Researcher: The target is mycothiol acetyltransferase from Bacillota, possibly just one domain of it: MEIGEADEISRIYAASWKYAYRGMVPQAYLYELSELRWSPFLAENPSNSFVLLERGEYIGTSSISPARDEKMAGWGEIISLYLLPEYFGKGYGKVLFQNSVQELNRRGFARIYLWTLEDNQRAIRFYEKLGFTNDGGTISCKIGGKALTEVRYILIGD

The starting design is a 64-residue minibinder: MKKKKYKLKQKIDGKDGKLYEIVFTAFEDENDEDYYEAYVEVDGKEIYLDKSKKLKDLINKYSL

Predicted structure:
């Protein structure tokens, strides 16, 4: 992935974080969040990302990989799925999500997981609608000095 | 009178060690039905590959 494209995608990450995580992640952290925070990560593995464009504008992205969590060895992972906030509720999230699952299946992963903040009810409802279920897995993380809990959602394919 | 809706782009590792960019462009046709075209991008130019009424068929065929 070219540096310029990684920067554009990172801006989607940042915009989505500032909107979607209001009230969950500390506002000071969100305010100071660099738009280029994810550019190095995105540039390392360009074949792991999908990008949505509308009329030449970068509007959404998703990222996948083999499981990064050793407890999930052999699983596929959806690392992230983000849209610019003005594009929520238009079916674009479903496009990104379904194609991410299909690509993980094509790469040989029949079992897929993701992590989401436990307080992110919009994301949880979205994943449940698309067939994901909570398996009881949790991890603690710290963002902007605040302790947060992520919950694991899984999809086991046909 | 096709109306362009969006593009979905994916980079694919070719067997020659090069990265290829596959572009799926979504349209609505005159009857408001979804319609898709697949392209590979080479040197800033999109080269037509295929079309289908089902995006998943193009992804399965061209997302190596």
């Amino acid at each position: 992935m070219e540096i310029g494209e990684a920067d554009e995608i990172s801006r989607i990450y940042a915009a989505s974080w500032k909107y979607a995580y209001r009230g969950m992640v500390p506002q000071a952290y969100l305010y100071e969040l660099s738009e280029l925070r994810w550019s190095p990560f995105l540039a390392e593995n360009p074949s792991n990302s999908f990008v949505l464009l509308e009329r030449g504008e970068y509007i959404g992205t998703s990222s996948i990989s083999p499981a990064r969590d050793e407890k999930m060895a052999g699983w596929g992972e959806i690392i992230s799925l983000y849209l610019l906030p003005e594009y929520f509720g238009k079916g674009y999230g479903k496009v990104l999500f379904q194609n991410s699952v299909q690509e993980l299946n094509r790469r040989g992963f029949a079992r897929i997981y993701l992590w989401t903040l436990e307080d992110n009810q919009r994301a949880i409802r979205f994943y449940e609608k698309l067939g994901f279920t909570n398996d009881g897995g949790t991890i603690s993380c710290k963002i902007g000095g605040k302790a947060l809990t992520e919950v694991r959602y899984i999809l086991i394919g046909d | 009178m096709k109306k362009k809706k969006y593009k979905l782009k994916q980079k694919i590792d070719g067997k020659d060690g090069k990265l290829y960019e596959i572009v799926f462009t979504a349209f609505e046709d005159e009857n408001d039905e979804d319609y898709y075209e697949a392209y590979v991008e080479v040197d800033g130019k999109e080269i037509y590959l295929d079309k289908s009424k089902k995006l998943k068929d193009l992804i399965n065929k061209y997302s190596l």

How does it sit?

Modeller: All structures and binding outcomes here are computer predictions, not measurements. The binder's first strand pairs with a target strand, its K7 and K9 making backbone hydrogen bonds to target L53 and V51. Binder Y6 rests against target L52, Y92 and V95, and binder L8 against target F50, L52 and N99. The binder's helix and tail lie along the target helix carrying Q102 and R106. Each design is compared with the parent sequence, meaning the best so far.

Researcher: Does K56F, in the binder's helix, undermine what the starting design does well?

Modeller: No, it is predicted to keep pace. The ring leans on target Q98, while backbone hydrogen bonds from this position to target Q102 and from binder L64 to target R106 disappear. Gain and loss may cancel, and K56 stays.

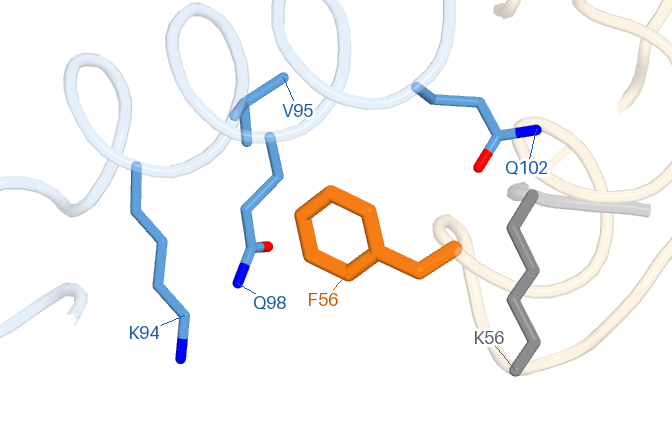
K56F near target V95, Q98 and Q102, with the old side chain gray, the new one orange and target residues blue. Only one of the repeated predictions is pictured each time, with dashes for its possible hydrogen bonds; the text follows the consensus of the predictions, so the two can differ.

Researcher: Suppose K9T were present in the first strand. Would this be a poorer binder?

Modeller: No, about as good in the prediction. Threonine gives up the salt bridge to target E5 and the contact with target L53 but keeps the backbone bond to V51. The strand pairing seems to matter more here than those side-chain contacts. K9 stays.

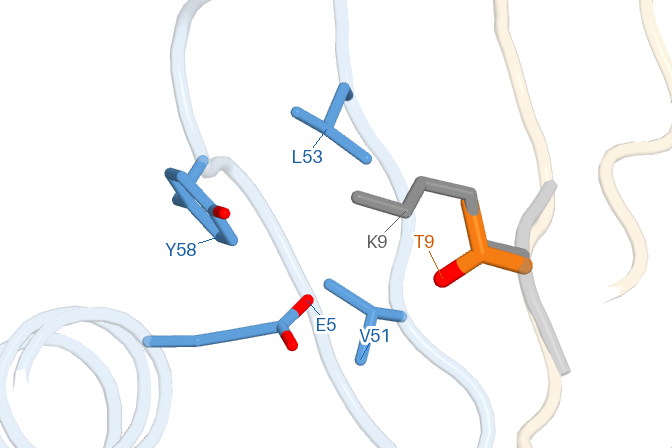
K9T beside target E5, V51 and L53.

Researcher: Should S63K, in the tail, be avoided?

Modeller: Not necessarily; it is predicted to be neutral. Lysine keeps serine's backbone bond and contact with target R106 and adds a hydrogen bond to target N99. That brings no evident benefit, so S63 remains.

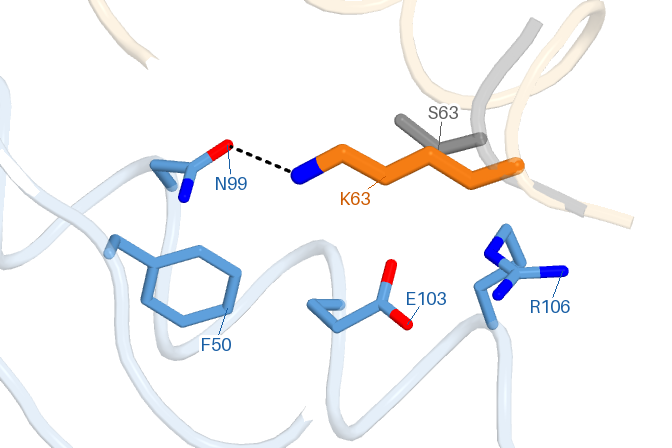
S63K among target N99, E103 and R106.

Researcher: Is Y6E/L8W likely to hurt the interaction?

Modeller: Yes, the prediction is far worse, with no reliable placement of the binder. Both original strand residues cover a largely hydrophobic patch around target L52. A charge could suit it poorly and tryptophan could crowd it, but their effects can't be separated. Neither is kept.

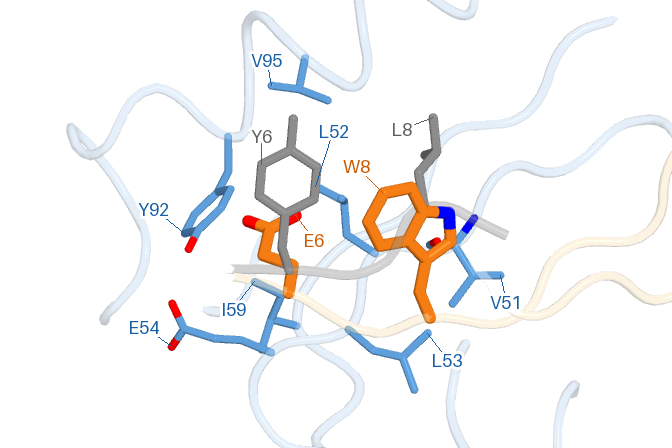
Y6E/L8W overlaid on the parent's pose, near target L52, Y92 and V95.

Researcher: Would K11R leave the binder binding any differently from the parent sequence?

Modeller: No, essentially no differently in the model. Arginine in this strand position still meets target M1 and P46 but loses the salt bridge to E5, suggesting that this charge pair is dispensable. The parent is unchanged.

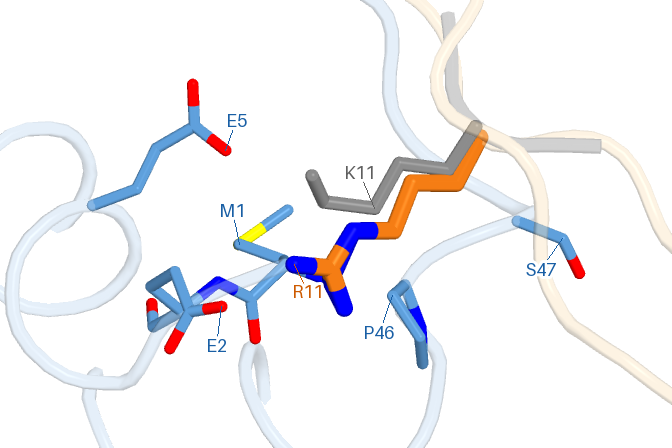
K11R near target M1, E5 and P46.

Researcher: Does Q10R, one position earlier, undermine the parent's interface?

Modeller: No, it is predicted to build on it. Glutamine lies against target F50 and hydrogen-bonds to E103. Arginine keeps the F50 contact, rests against E103 and forms a salt bridge with it. That plausibly outweighs the nearby positive charge of target R107 and the loss of binder L64's backbone bond to target R106. Q10R enters the parent sequence.

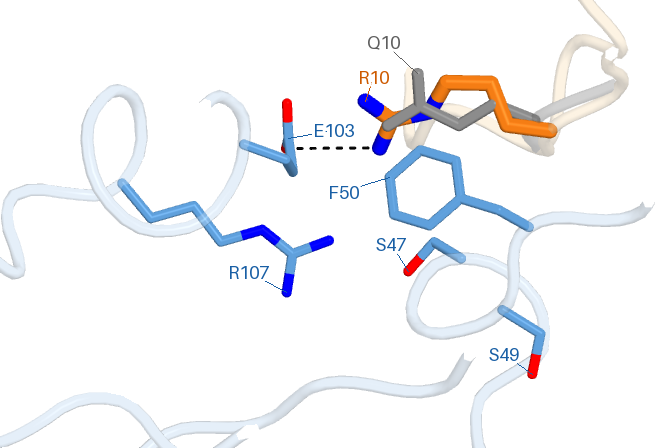
Q10R beside target F50, E103 and R107.

Researcher: Suppose Y6F/L8K were present. Would the binder be poorer?

Modeller: Yes, far poorer in the prediction, and its position becomes uncertain. Phenylalanine removes only a hydroxyl, whereas lysine brings a charge where leucine meets target F50 and L52. I suspect the lysine, though the pair doesn't prove it. Both are dropped.

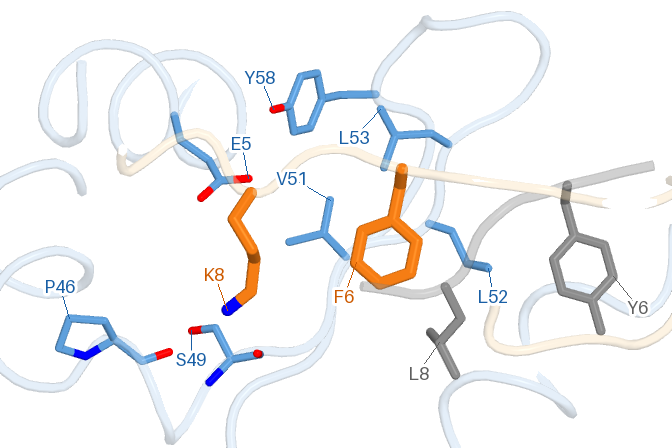
Y6F/L8K overlaid on the parent's pose, near target V51, L52 and L53.

Researcher: Should D13Y, farther along that strand, be avoided?

Modeller: Yes, predicted binding drops. Aspartate hydrogen-bonds to target S47, while tyrosine merely rests against it. A small polar partner apparently suits that serine better than a bulky ring, so D13 stays.

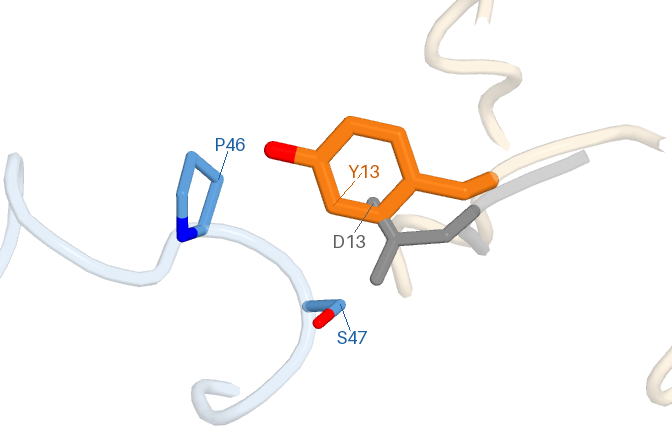
D13Y next to target P46 and S47.

Researcher: Is I59V, in the helix, likely to hurt?

Modeller: No, it is expected to help. Isoleucine contacts target N99 and Q102; valine instead meets F50, and binder R10 gains a hydrogen bond to the backbone of target S47. The smaller side chain may let the binder settle more snugly around the aromatic ring. I59V joins Q10R in the parent sequence.

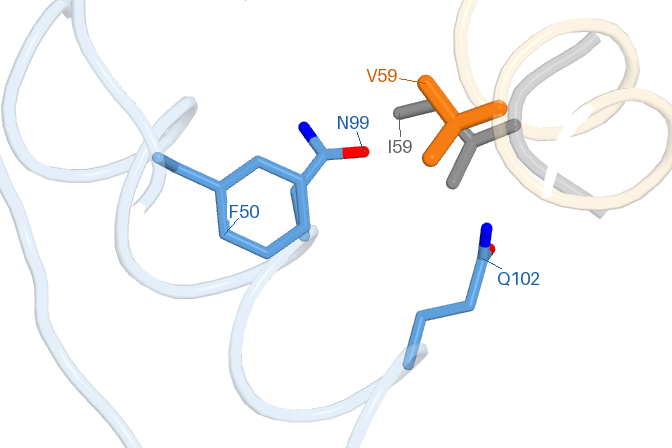
I59V near target F50, N99 and Q102.

Researcher: Would Y6F/K9R make it bind any differently?

Modeller: Yes, much more weakly by prediction. Both positions keep their contacts, and arginine even adds a hydrogen bond to target Y58. Elsewhere, binder L8 loses target F50, and binder R10 and K56 lose their bonds to target S47 and Q102. The binder may have shifted, but neither mutation can be singled out, and neither is kept.

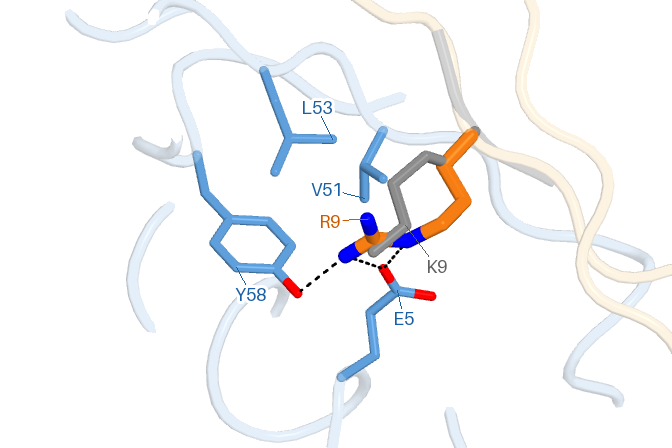
K9R from this pair, beside target E5, L53 and Y58.

Researcher: Does L8I undermine the parent sequence?

Modeller: Yes, severely, according to the model. Isoleucine keeps target N99 and picks up V95 but loses F50 and L52. The bonds from binder R10 to target S47 and binder K56 to target Q102 also go. Since the two isomers are similarly hydrophobic, shape is the likely cause: isoleucine branches closer to the backbone. L8 stays.

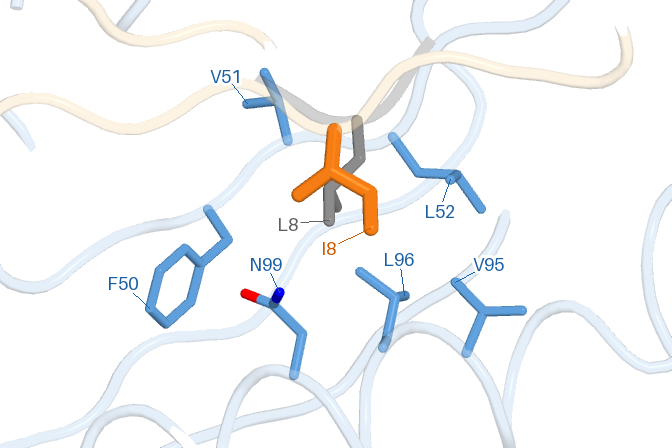
L8I among target F50, L52, V95 and N99.

Researcher: Suppose K5M/S63G were present. Would that be a poorer binder?

Modeller: Yes, it is predicted to be poorer. Strand position 5 only grazes target E54 and Y92 with either residue. In the tail, serine's contact with target R106 dwindles to glycine's faint brush with R106 and E103. Lost contact and added flexibility could be responsible, though methionine may contribute. Both are left out.

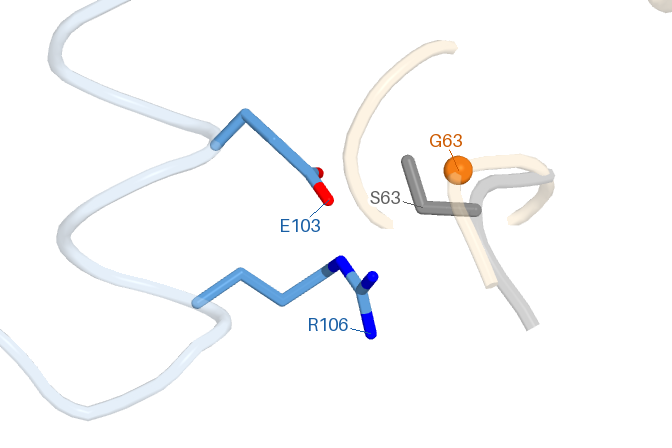
S63G from this pair, near target E103 and R106.

Researcher: Should K7P/K9R be avoided?

Modeller: Yes, predicted binding falls sharply, and no dependable bound arrangement emerges. Both lysines pair through their backbones with the target strand. Proline lacks an amide hydrogen and distorts strands, so it could break the pairing at target L53, although arginine's share is unknown. The parent stands.

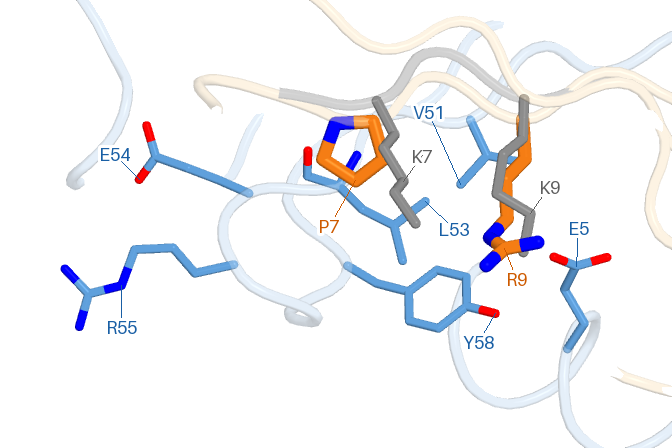
K7P/K9R overlaid on the parent's pose, along target V51, L53 and E54.

Researcher: Is R10K/L19M likely to hurt the interaction?

Modeller: Yes, it is expected to hurt badly. Lysine keeps target F50 and the E103 salt bridge but loses the bond to the S47 backbone, and binder L8 slips off target F50. Methionine, in the second strand, meets target P46 as leucine does. Charge alone may not replace arginine's reach and multiple hydrogen-bond donors, but methionine isn't cleared. Neither carries forward.

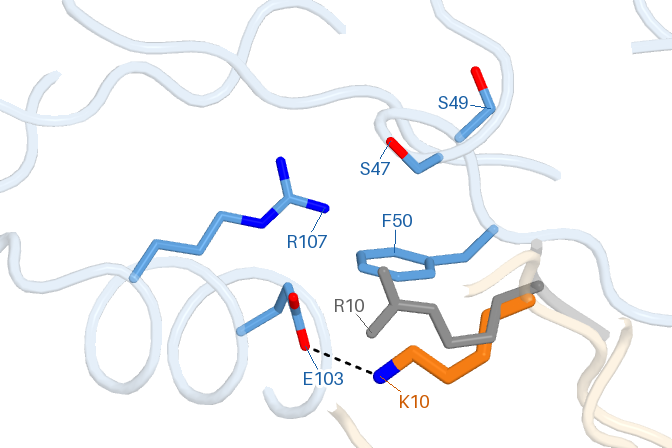
R10K from this pair, near target S47, F50 and E103.

Researcher: Would L8R/L55F change how it binds?

Modeller: Yes, predicted binding is far weaker, and the model can't place the binder with confidence. Arginine puts a charge where leucine fits against target F50 and L52, which may be enough to explain it. Phenylalanine also adds bulk to a helix position that only skims target V95 and N99. Both are discarded.

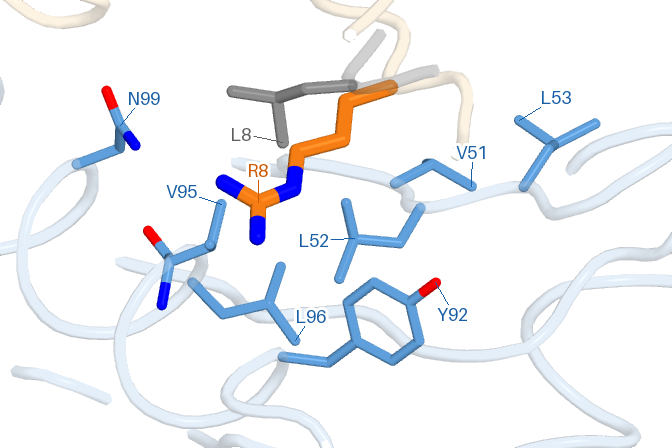
L8R from this pair, overlaid on the parent's pose near target L52, V95 and N99.

Researcher: Does K7M/R10Y undermine the parent's interface?

Modeller: Yes, heavily, in the prediction. Methionine preserves the backbone bond to target L53. Tyrosine still meets target F50 but forfeits the E103 salt bridge and the S47 backbone bond. Those losses seem the likelier cause, though the mutations come together. K7 and R10 stay.

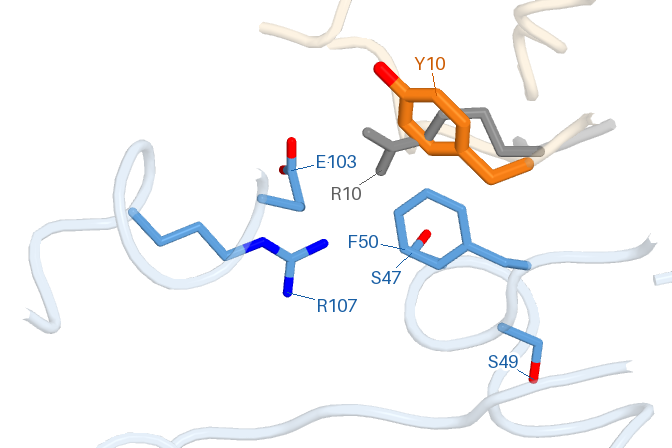
R10Y from this pair, near target S47, F50 and E103.

Researcher: Suppose K4E/L64N were present. Would the binder be poorer?

Modeller: No, it is predicted to be better. Strand position 4 has no consistent target contact before or after, and the terminal residue only brushes target R106 either way. The contacts don't explain the gain, and neither mutation can take sole credit. Both enter the parent sequence.

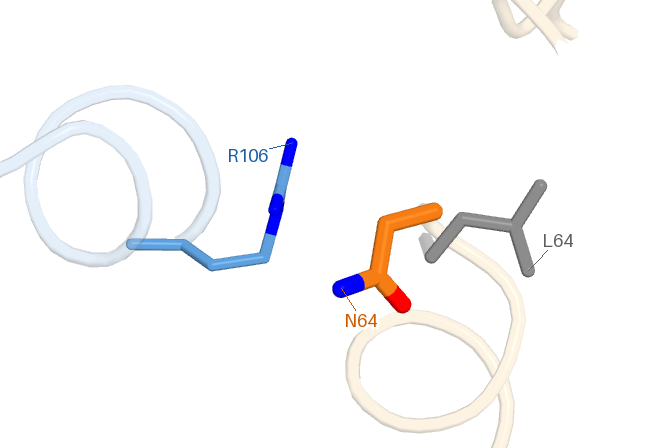
L64N from this pair, beside target R106.

Researcher: Should I22F/L55K be avoided?

Modeller: Yes, computed binding drops steeply. Position 22, in the second strand, has no lasting target contact either way, and lysine at 55 just skims target V95. Binder K5 gains a backbone bond to target Y92, but binder L8 loses target F50, and the bonds to target S47 and Q102 vanish. Added bulk or charge may disturb the binder's own core. Neither is kept.

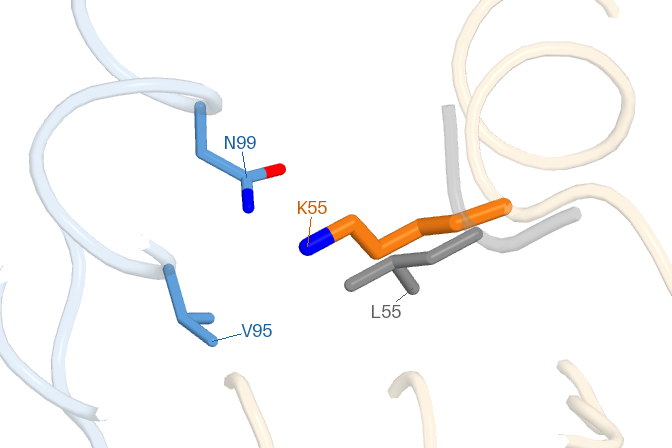
L55K from this pair, near target V95 and N99.

Researcher: Which design comes out best overall?

Modeller: The one carrying K4E/Q10R/I59V/L64N, with a confidently modelled interface and far better predicted binding than the start: MKKEKYKLKRKIDGKDGKLYEIVFTAFEDENDEDYYEAYVEVDGKEIYLDKSKKLKDLVNKYSN

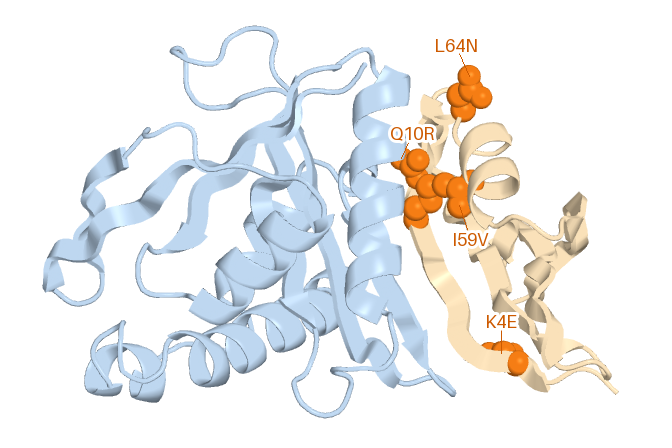
The final complex, with the target pale blue, the binder pale orange and the mutated side chains as orange spheres.

Researcher: What does this target want from a binder?

Modeller: The predictions favor an intact strand whose positions 7 and 9 pair with target L53 and V51. Beside that pairing, they favor leucine at binder position 8, against target F50 and L52; every design replacing it fares far worse, even with isoleucine alone. Binder Y6 covers target L52, Y92 and V95 and is prudently kept, though it never changes in isolation.

They also favor arginine at 10, linking target E103 with the S47 backbone; aspartate at 13, hydrogen-bonding to target S47; and a compact valine at 59, against target F50. The binder's E4/N64 pair is favored for unclear reasons. Binder positions 9, 11, 56 and 63 tolerate the single mutations described, and the salt bridges to target E5 each look optional.

The predictions argue against charge or altered shape at 8 and a bulky ring at 13. Less certainly, because they come from paired mutations, they discourage proline in the pairing strand, replacing R10, glycine at 63, and added bulk or charge at 22 and 55.